Designing a minibinder against a Paenibacillus methyltransferase

A phenylalanine sits midway along an exposed strand of the target, a putative type 12 methyltransferase from Paenibacillus. The starting design, an 87-residue minibinder, lays a strand alongside it and gathers several hydrophobic side chains around the ring. All structures and binding outcomes here are computed, and none has been tested experimentally.

The target sequence: MGNTDKFEMIANKYDTSERIQIAKVSSNTNIFMAQVLLHIHDVELVLSRLYEVLNESGHLLIVDFNKNEKIVSDMVHNGFDQAELTDMMTKIGYRDIQSKTFYTGSKIFMGYDASLFILDSRK

The starting binder: DEEPEEEFPPPDDGAVLVIQDDDGVTIYFFSEDGTVERYHIEAPADTDRVTEIEVEDNTLILRIGDFVFEISVDDDGKLRVRIRREQ

A model of the two together, with the target as the first chain:
Amino acid sequence: MGNTDKFEMIANKYDTSERIQIAKVSSNTNIFMAQVLLHIHDVELVLSRLYEVLNESGHLLIVDFNKNEKIVSDMVHNGFDQAELTDMMTKIGYRDIQSKTFYTGSKIFMGYDASLFILDSRK
Amino acid sequence: DEEPEEEFPPPDDGAVLVIQDDDGVTIYFFSEDGTVERYHIEAPADTDRVTEIEVEDNTLILRIGDFVFEISVDDDGKLRVRIRREQ
Repeated sequence: MGNTDKFEMIANKYDTSERIQIAKVSSNTNIFMAQVLLHIHDVELVLSRLYEVLNESGHLLIVDFNKNEKIVSDMVHNGFDQAELTDMMTKIGYRDIQSKTFYTGSKIFMGYDASLFILDSRK
Repeated sequence: DEEPEEEFPPPDDGAVLVIQDDDGVTIYFFSEDGTVERYHIEAPADTDRVTEIEVEDNTLILRIGDFVFEISVDDDGKLRVRIRREQ
């Protein structure tokens, strides 16, 4: 009922093109997502809806994989290009976007070597 | 005055969503089987808005309001999230 109405939950990985919708009452809001965005089919739509629920100067923080072209899946994105994501978020209205790679590891993304970035943005 | 550290189980597939608002912090862990685990930590309404990002010894340290999130990657490549409150 209450909190479960705030999300469209991914019930099955093979059907996970669903977007997460978050409805918030008016409040100061900061949002952090780790390895969530790669499961979302319509990334731009979800980022637009998150922008709407952030309060003025609220932060959206994203931890996810850098794009890895060796990964092919119908269920998840193969990571993100930080510049492309920044351009998309800038178009939506996010400001002060900064990102960097903070970890590189062996076999951490579907058995492939990959790296993780942190992206900080605000409304 | 530091609060004791709060540690939450790592997600099975590594997906974590955290929402911080004036009621506190709500944490969602998403599993591949579609289950969602929800945890809520109550906090005062006037929690200061501060965002700081540091990387220390392969650990991402993220400060949001009174909360500190420590995000690390273990030897198996899994994300570990630890949350503590600093006051």

That phenylalanine is Phe32. The binder's first strand pairs with it and its neighbors Asn30 and Ala34, while later strands reach across to the target's Phe102, Tyr103 and Ile118. Each trial edits the binder and is compared with the working design, the best one so far.

1. Is D13N/V16R/V55I predicted to bind the target more strongly? No, it appears to bind more weakly. Arg16 keeps the first strand's backbone bond to target Ala34, and Ile55 adds target Lys100 to its contact with Phe102. But Asn13 loses a faint loop contact and the binder shifts. A long, charged arginine may be awkward in the strand pairing, though no edit is isolated.

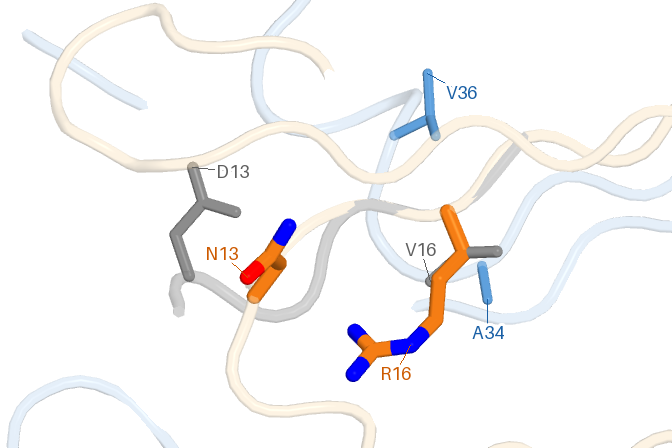
V16R and D13N near target Ala34 and Val36, with the old binder laid onto the new pose, old side chains gray, new ones orange and target residues blue. Only one of the repeated predictions is pictured each time, with dashes for its possible hydrogen bonds; only those that persist from model to model count as bonds in the text.

2. Which is predicted to bind more tightly, I19V/I53W/V55I or the working design? The variant, so its edits carry forward. On the fourth strand, Trp53 retains the packing against target Ile118 and Asp120 and adds a hydrogen bond to Asp120, which isoleucine's side chain cannot make. Ile55 again spans target Lys100 and Phe102, while position 19 remains peripheral. Tryptophan's broad ring and NH donor plausibly suit this partly greasy, partly acidic patch.

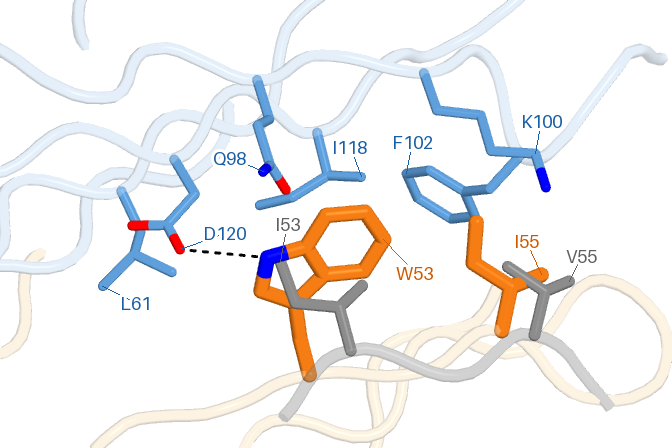
I53W and V55I beside target Lys100, Phe102, Ile118 and Asp120.

3. Is F30M/I55Y/L60M likely to hurt the interaction? Yes, the predicted loss is large. Met30 touches target Phe7, whereas the binder's Phe30 now rests on Ile10. Tyr55 hydrogen-bonds to target Lys100, but both it and Met60 lose target Phe102, and the binder shifts. Giving up that aromatic surface may cost more than the new bond returns.

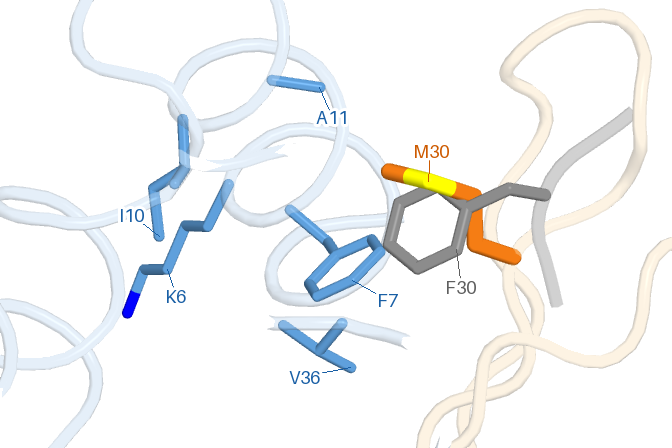
F30M near target Phe7 and Ile10.

4. Would D13S/A15S/V18R be beneficial, detrimental or neutral? Strongly detrimental by prediction, with no reliable placement of the binder. Positions 13 and 15 only graze the target, but Val18 both pairs with and leans against target Phe32. Putting a charge in that hydrophobic spot is a plausible cause, though there are no new contacts to check.

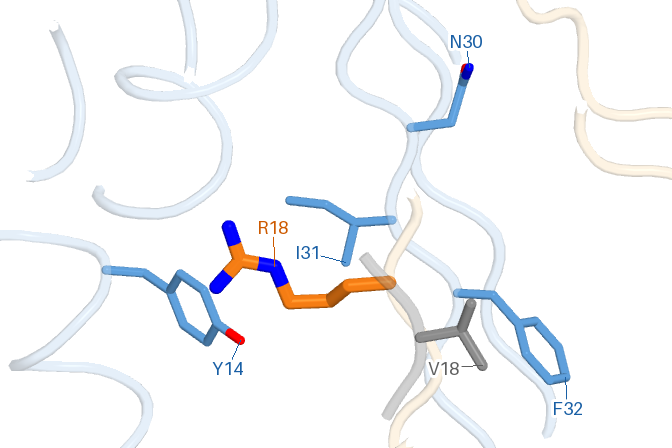
V18R near target Asn30 and Phe32, with the variant laid onto the earlier design's pose.

5. Does G14S/A15I/V50T strengthen predicted binding? Yes, and it becomes the working design. Where alanine scarcely reached, Ile15 fills in against target Gln35, Val36 and His39. Ser14 makes a backbone hydrogen bond to Gln35, while Thr50 has no lasting contact. The binder resettles: Asp13 also bonds to Gln35, Arg49 makes a backbone bond to target Asn30, and Thr51 trades target Leu61 for Asn30. The gain may come from securing both ends of the paired target strand.

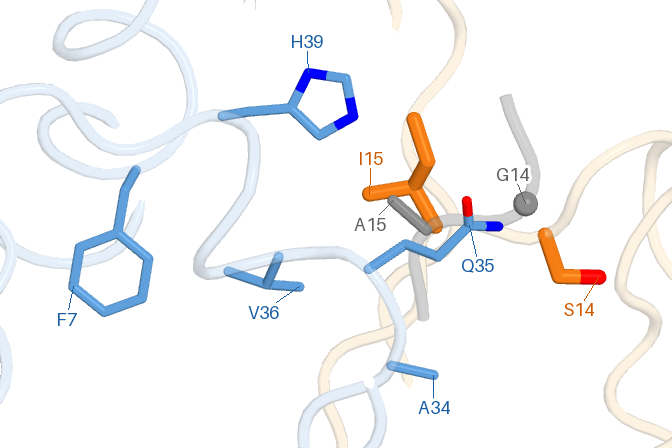
A15I and G14S beside target Gln35, Val36 and His39.

6. Between R49L/I71L/V73I and the working design, which has the tighter predicted grip? The working design. Leu49 keeps the backbone bond to target Asn30 and touches Thr29, and Ile73 adds target Leu116 to Tyr103. However, Leu71 exchanges target Phe102 for Val63, Leu79 loses Leu116, and Asp13 releases Gln35. These similar hydrophobic side chains seem to redistribute the packing without improving it.

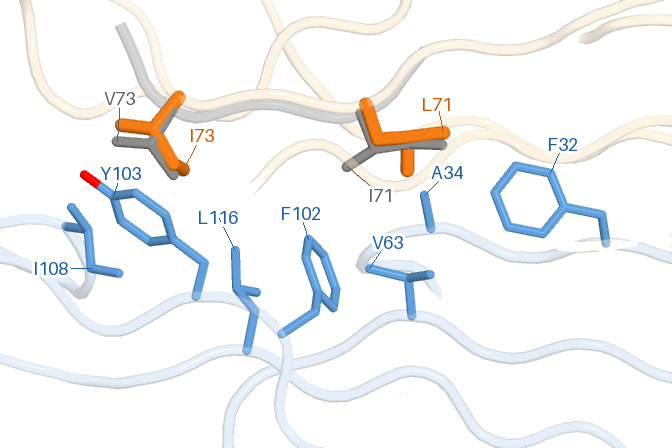
I71L and V73I among target Phe32, Val63, Phe102, Tyr103 and Leu116.

7. Should we expect F30L/R49A/V81A to harm binding? Yes, considerably. Leu30 hardly reaches target Ile10, Ala49 touches target Asn28 but loses the bond to Asn30, and Ala81 withdraws from a marginal contact. Thr51 gains a bond to target His59, but both loop bonds to Gln35 and Ile71's contact with Phe102 disappear. Shrinking three side chains together probably loosens the fit.

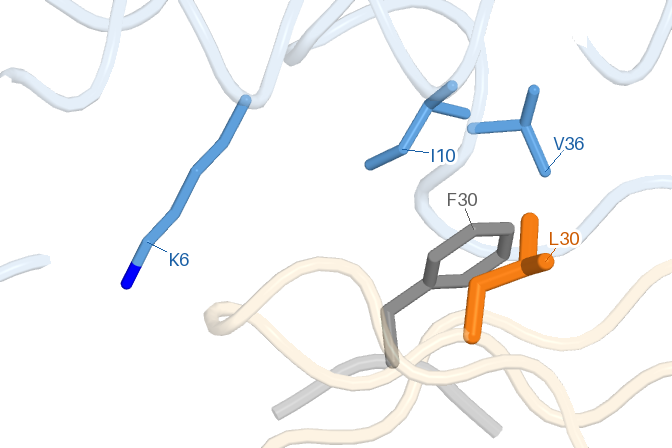
F30L near target Lys6, Ile10 and Val36.

8. Is the predicted effect of I15L/Q20N/R49M helpful, harmful or neutral? Very harmful. Leu15 touches the same target residues as isoleucine, yet Asp13 and Ser14 both let go of Gln35. The shorter Asn20 retains a hydrogen bond to target Asn30 but loses the backbone pairing, and Met49 loses its bond there too. The strand pairing appears to fray at both ends.

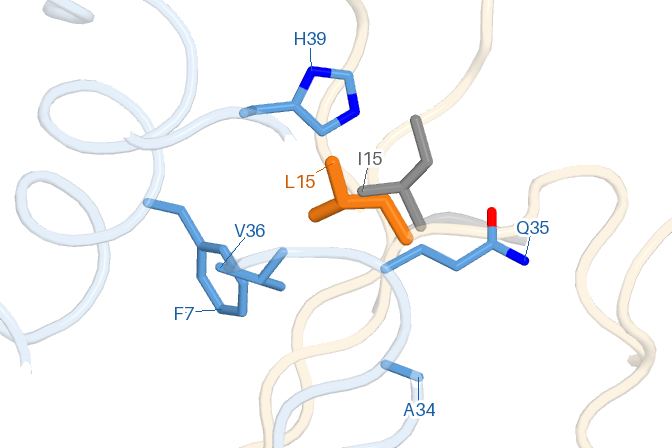
I15L beside target Gln35, Val36 and His39.

9. Is I15M/V18I/V19F expected to bind more strongly? No, more weakly. Met15 extends to target Ile10, Ile18 preserves the contacts with Phe32, and Phe19 picks up target Ile31. Meanwhile both loop bonds to Gln35 vanish, as does Ile71's contact with Phe102. Extra bulk along the first strand may disturb how the rest of the binder sits.

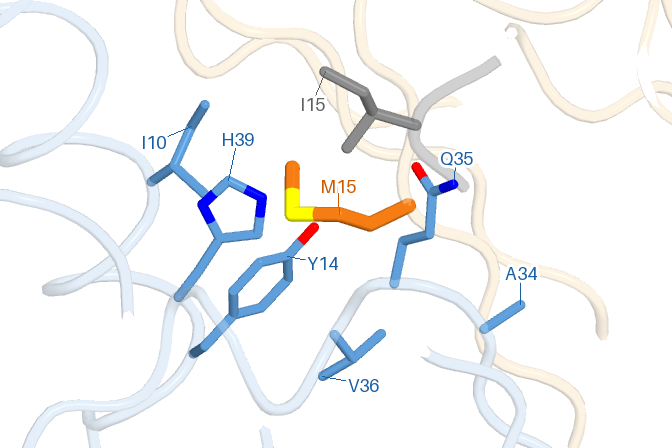
I15M near target Ile10, Gln35, Val36 and His39.

10. Which comes out ahead in predicted binding, V16L/V18Y/E32D or the working design? The working design, by a wide margin. Leu16 and Tyr18 keep their backbone bonds and both press on target Phe32. The binder's Asp32 preserves glutamate's salt bridge to target Lys6, Asp22 gains a bond to target Ser27, and Thr51 leaves Asn30. These contacts hardly explain the drop, though crowding around Phe32 is possible.

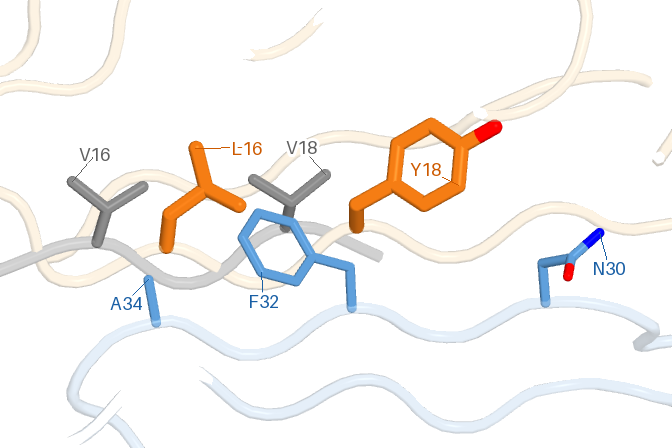
V16L and V18Y beside target Asn30, Phe32 and Ala34.

11. Is V36L/R38M/L62M likely to weaken the interaction? Yes, the prediction is weaker. Binder positions 36 and 38, on the third strand, have no consistent target contact before or after. Met62 keeps leucine's hold on target Phe32 and adds Leu61. The contacts offer no explanation, and the cost could lie within the binder's own fold.

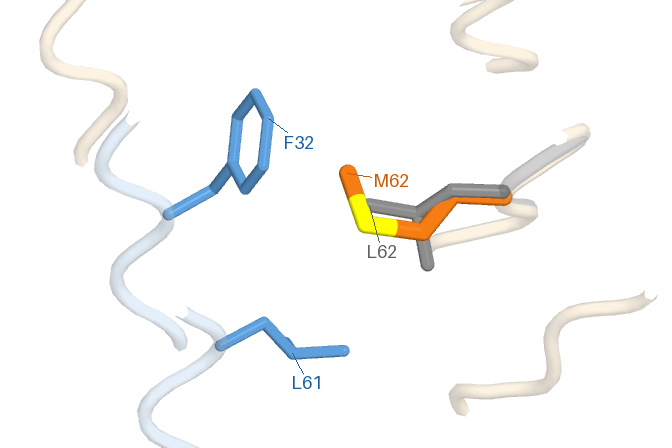
L62M beside target Phe32 and Leu61.

12. Beneficial, detrimental or neutral: where does I15N/L62R/V73M fall? It is predicted to be highly detrimental. Asn15 hydrogen-bonds to target His39 but abandons Val36, and Arg62 leaves target Phe32 for Leu61 and a salt bridge with Asp120. Met73 broadens its packing around target Tyr103. The binder shifts, losing both loop bonds to Gln35 and Arg49's bond to Asn30. New polar contacts seem a poor exchange for the original hydrophobic ones.

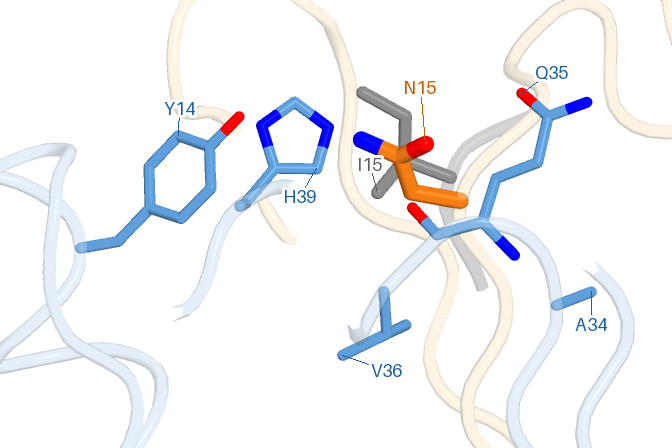
I15N near target Gln35, Val36 and His39.

13. Does I15A/L17V/V18M bind more strongly in the prediction? No, it looks weaker. Ala15 retains only target Val36, and Val17 merely brushes target Met33, which leucine covered. Met18 maintains the Phe32 contacts. Thr51 gains a bond to target His59 but leaves Asn30, Asp13 releases Gln35, and Leu79 loses Leu116. The shorter side chains probably leave the first strand underpacked.

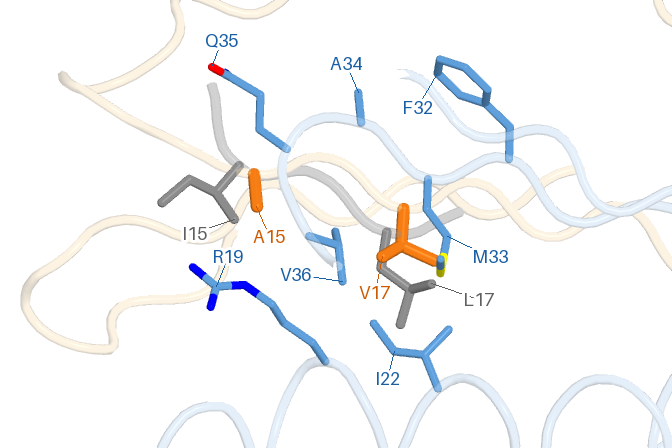
I15A and L17V near target Met33, Gln35 and Val36.

14. Compare T51H/W53Y/L79H with the working design: which should bind more tightly? The working design is predicted to, by far. Tyr53 still covers target Ile118 and Asp120, but the hydrogen bond to Asp120 now comes from His51. His79 keeps leucine's partners, target Gln35 and Leu116, while Asp13 loses Gln35 and Ile71 loses Phe102. Replacing tryptophan's bond is evidently insufficient here, and a polar histidine may sit poorly against Leu116.

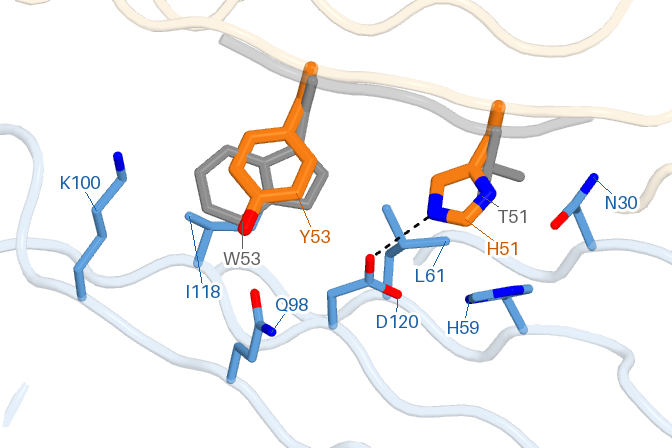
T51H and W53Y near target His59, Leu61, Ile118 and Asp120.

15. Would T51I/N58D/L62Y hurt predicted binding? Yes, it likely would. Ile51 and Tyr62 keep their previous partners and each add target Leu61, while Asp58 stays against target Tyr103. Yet Asp13's bond to Gln35 and Arg49's to Asn30 are lost. More bulk over Leu61 may nudge the binder away from those bonds.

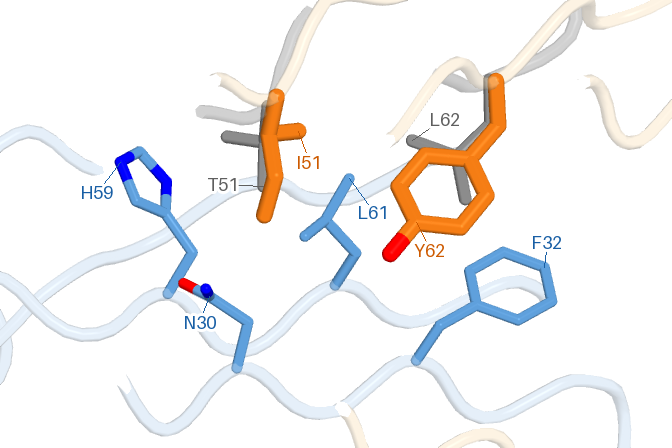
T51I and L62Y near target Asn30, Phe32, His59 and Leu61.

16. Is R38K/L60P/L62Q a gain, a loss or neither? A large predicted loss, and the complex has no dependable arrangement. Arg38 lies off the interface, but on the fifth strand Leu60 covers target Phe102 and Ile118, and Leu62 covers Phe32. Proline lacks the backbone NH that a strand uses and glutamine is polar, so both fold and packing could suffer.

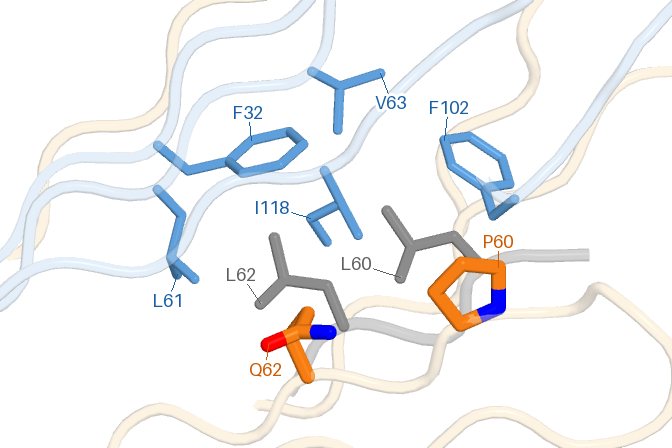
L60P and L62Q near target Phe32, Phe102 and Ile118.

17. Is S31A/L60W/F69Y predicted to improve binding? No, it appears far weaker, with no trustworthy binding position. In the working design, the binder's Ser31 makes no regular contact and Phe69 only skims target Phe32. Tryptophan may be too large for Leu60's place against target Phe102 and Ile118, although the other edits could contribute.

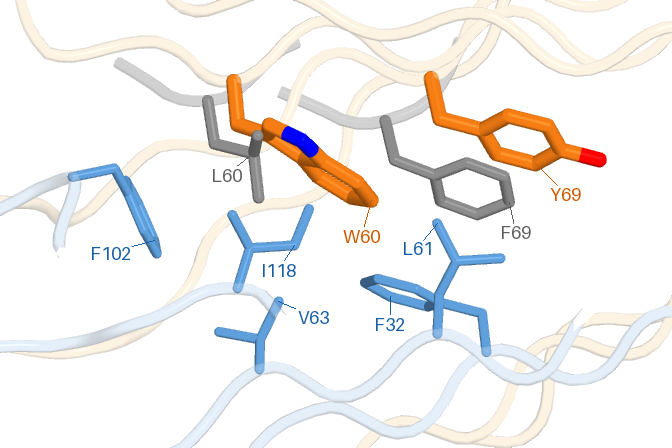
L60W and F69Y near target Phe32, Phe102 and Ile118.

18. Which does the prediction prefer, I15V/R49A/L79D or the working design? The working design, strongly. Val15 falls short of target His39, and Ala49 loses the bond to Asn30. Asp79 hydrogen-bonds to target Gln35 but gives up Leu116. Both loop bonds to Gln35 go, along with Ile71's Phe102 contact. Reduced packing and a charge beside a hydrophobic patch are likely contributors.

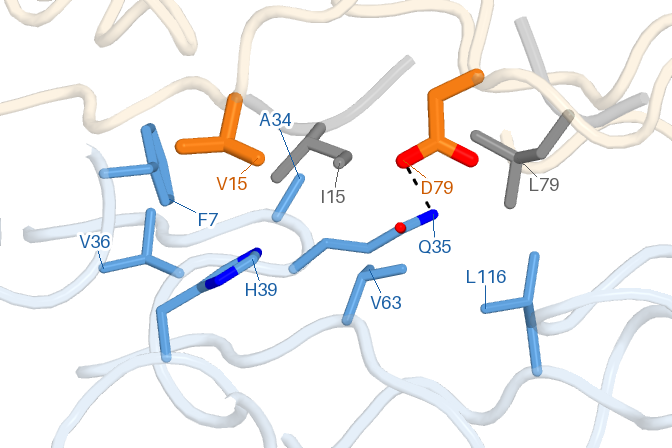
I15V and L79D near target Gln35, Val36, His39 and Leu116.

19. Is V19Q/T51H/I55V likely to cost affinity? Yes, a loss is predicted. Gln19 remains at the margin, and His51 bonds to target His59 but stops touching Asn30. Val55 keeps target Phe102 while losing Lys100, which Trp53 now contacts. The reduced reach at position 55 may matter, but its effect cannot be separated from the others.

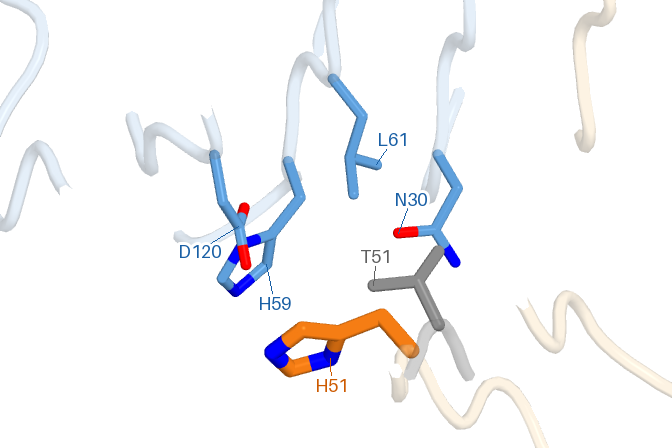
T51H near target Asn30 and His59.

The best design overall comes from trial 5 and combines G14S/A15I/V50T with I19V/I53W/V55I. It has a confidently modeled interface and is predicted to bind far better than the start.

Its sequence: DEEPEEEFPPPDDSIVLVVQDDDGVTIYFFSEDGTVERYHIEAPADTDRTTEWEIEDNTLILRIGDFVFEISVDDDGKLRVRIRREQ

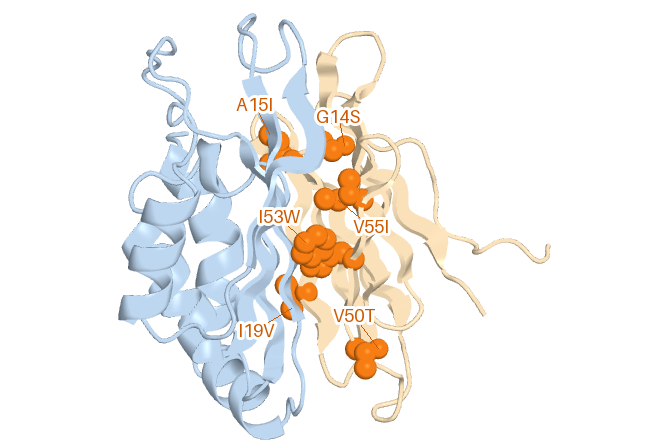
The final complex, with the target pale blue, the binder pale orange and side chains that differ from the start as orange spheres.

Because the edits came in groups, the preferences at individual positions are inferences. The predictions favor an intact strand pairing from binder Val16, Val18 and Gln20 to target Ala34, Phe32 and Asn30, with Leu17 on Met33. At one end, Ile15 fills the space by target Val36 and His39 while Asp13 and Ser14 bond to Gln35. At the other, Arg49's backbone holds Asn30.

Across the sheet, they favor medium-sized hydrophobic side chains: binder Leu62 and Ile71 on target Phe32, Ile55 and Leu60 on Phe102, Val73 on Tyr103, and Leu79 on Leu116. Larger rings suit two spots, with binder Trp53 covering target Ile118 and bonding to Asp120, and binder Phe30 resting on target Ile10.

They disfavor charged or polar replacements at binder positions 15, 18, 62 and 79, proline or a bulky ring at 60, and shorter side chains at 15 and 17. Above all, they disfavor winning an extra contact at the expense of the bonds to target Gln35 and Asn30 or the packing on Phe32 and Phe102.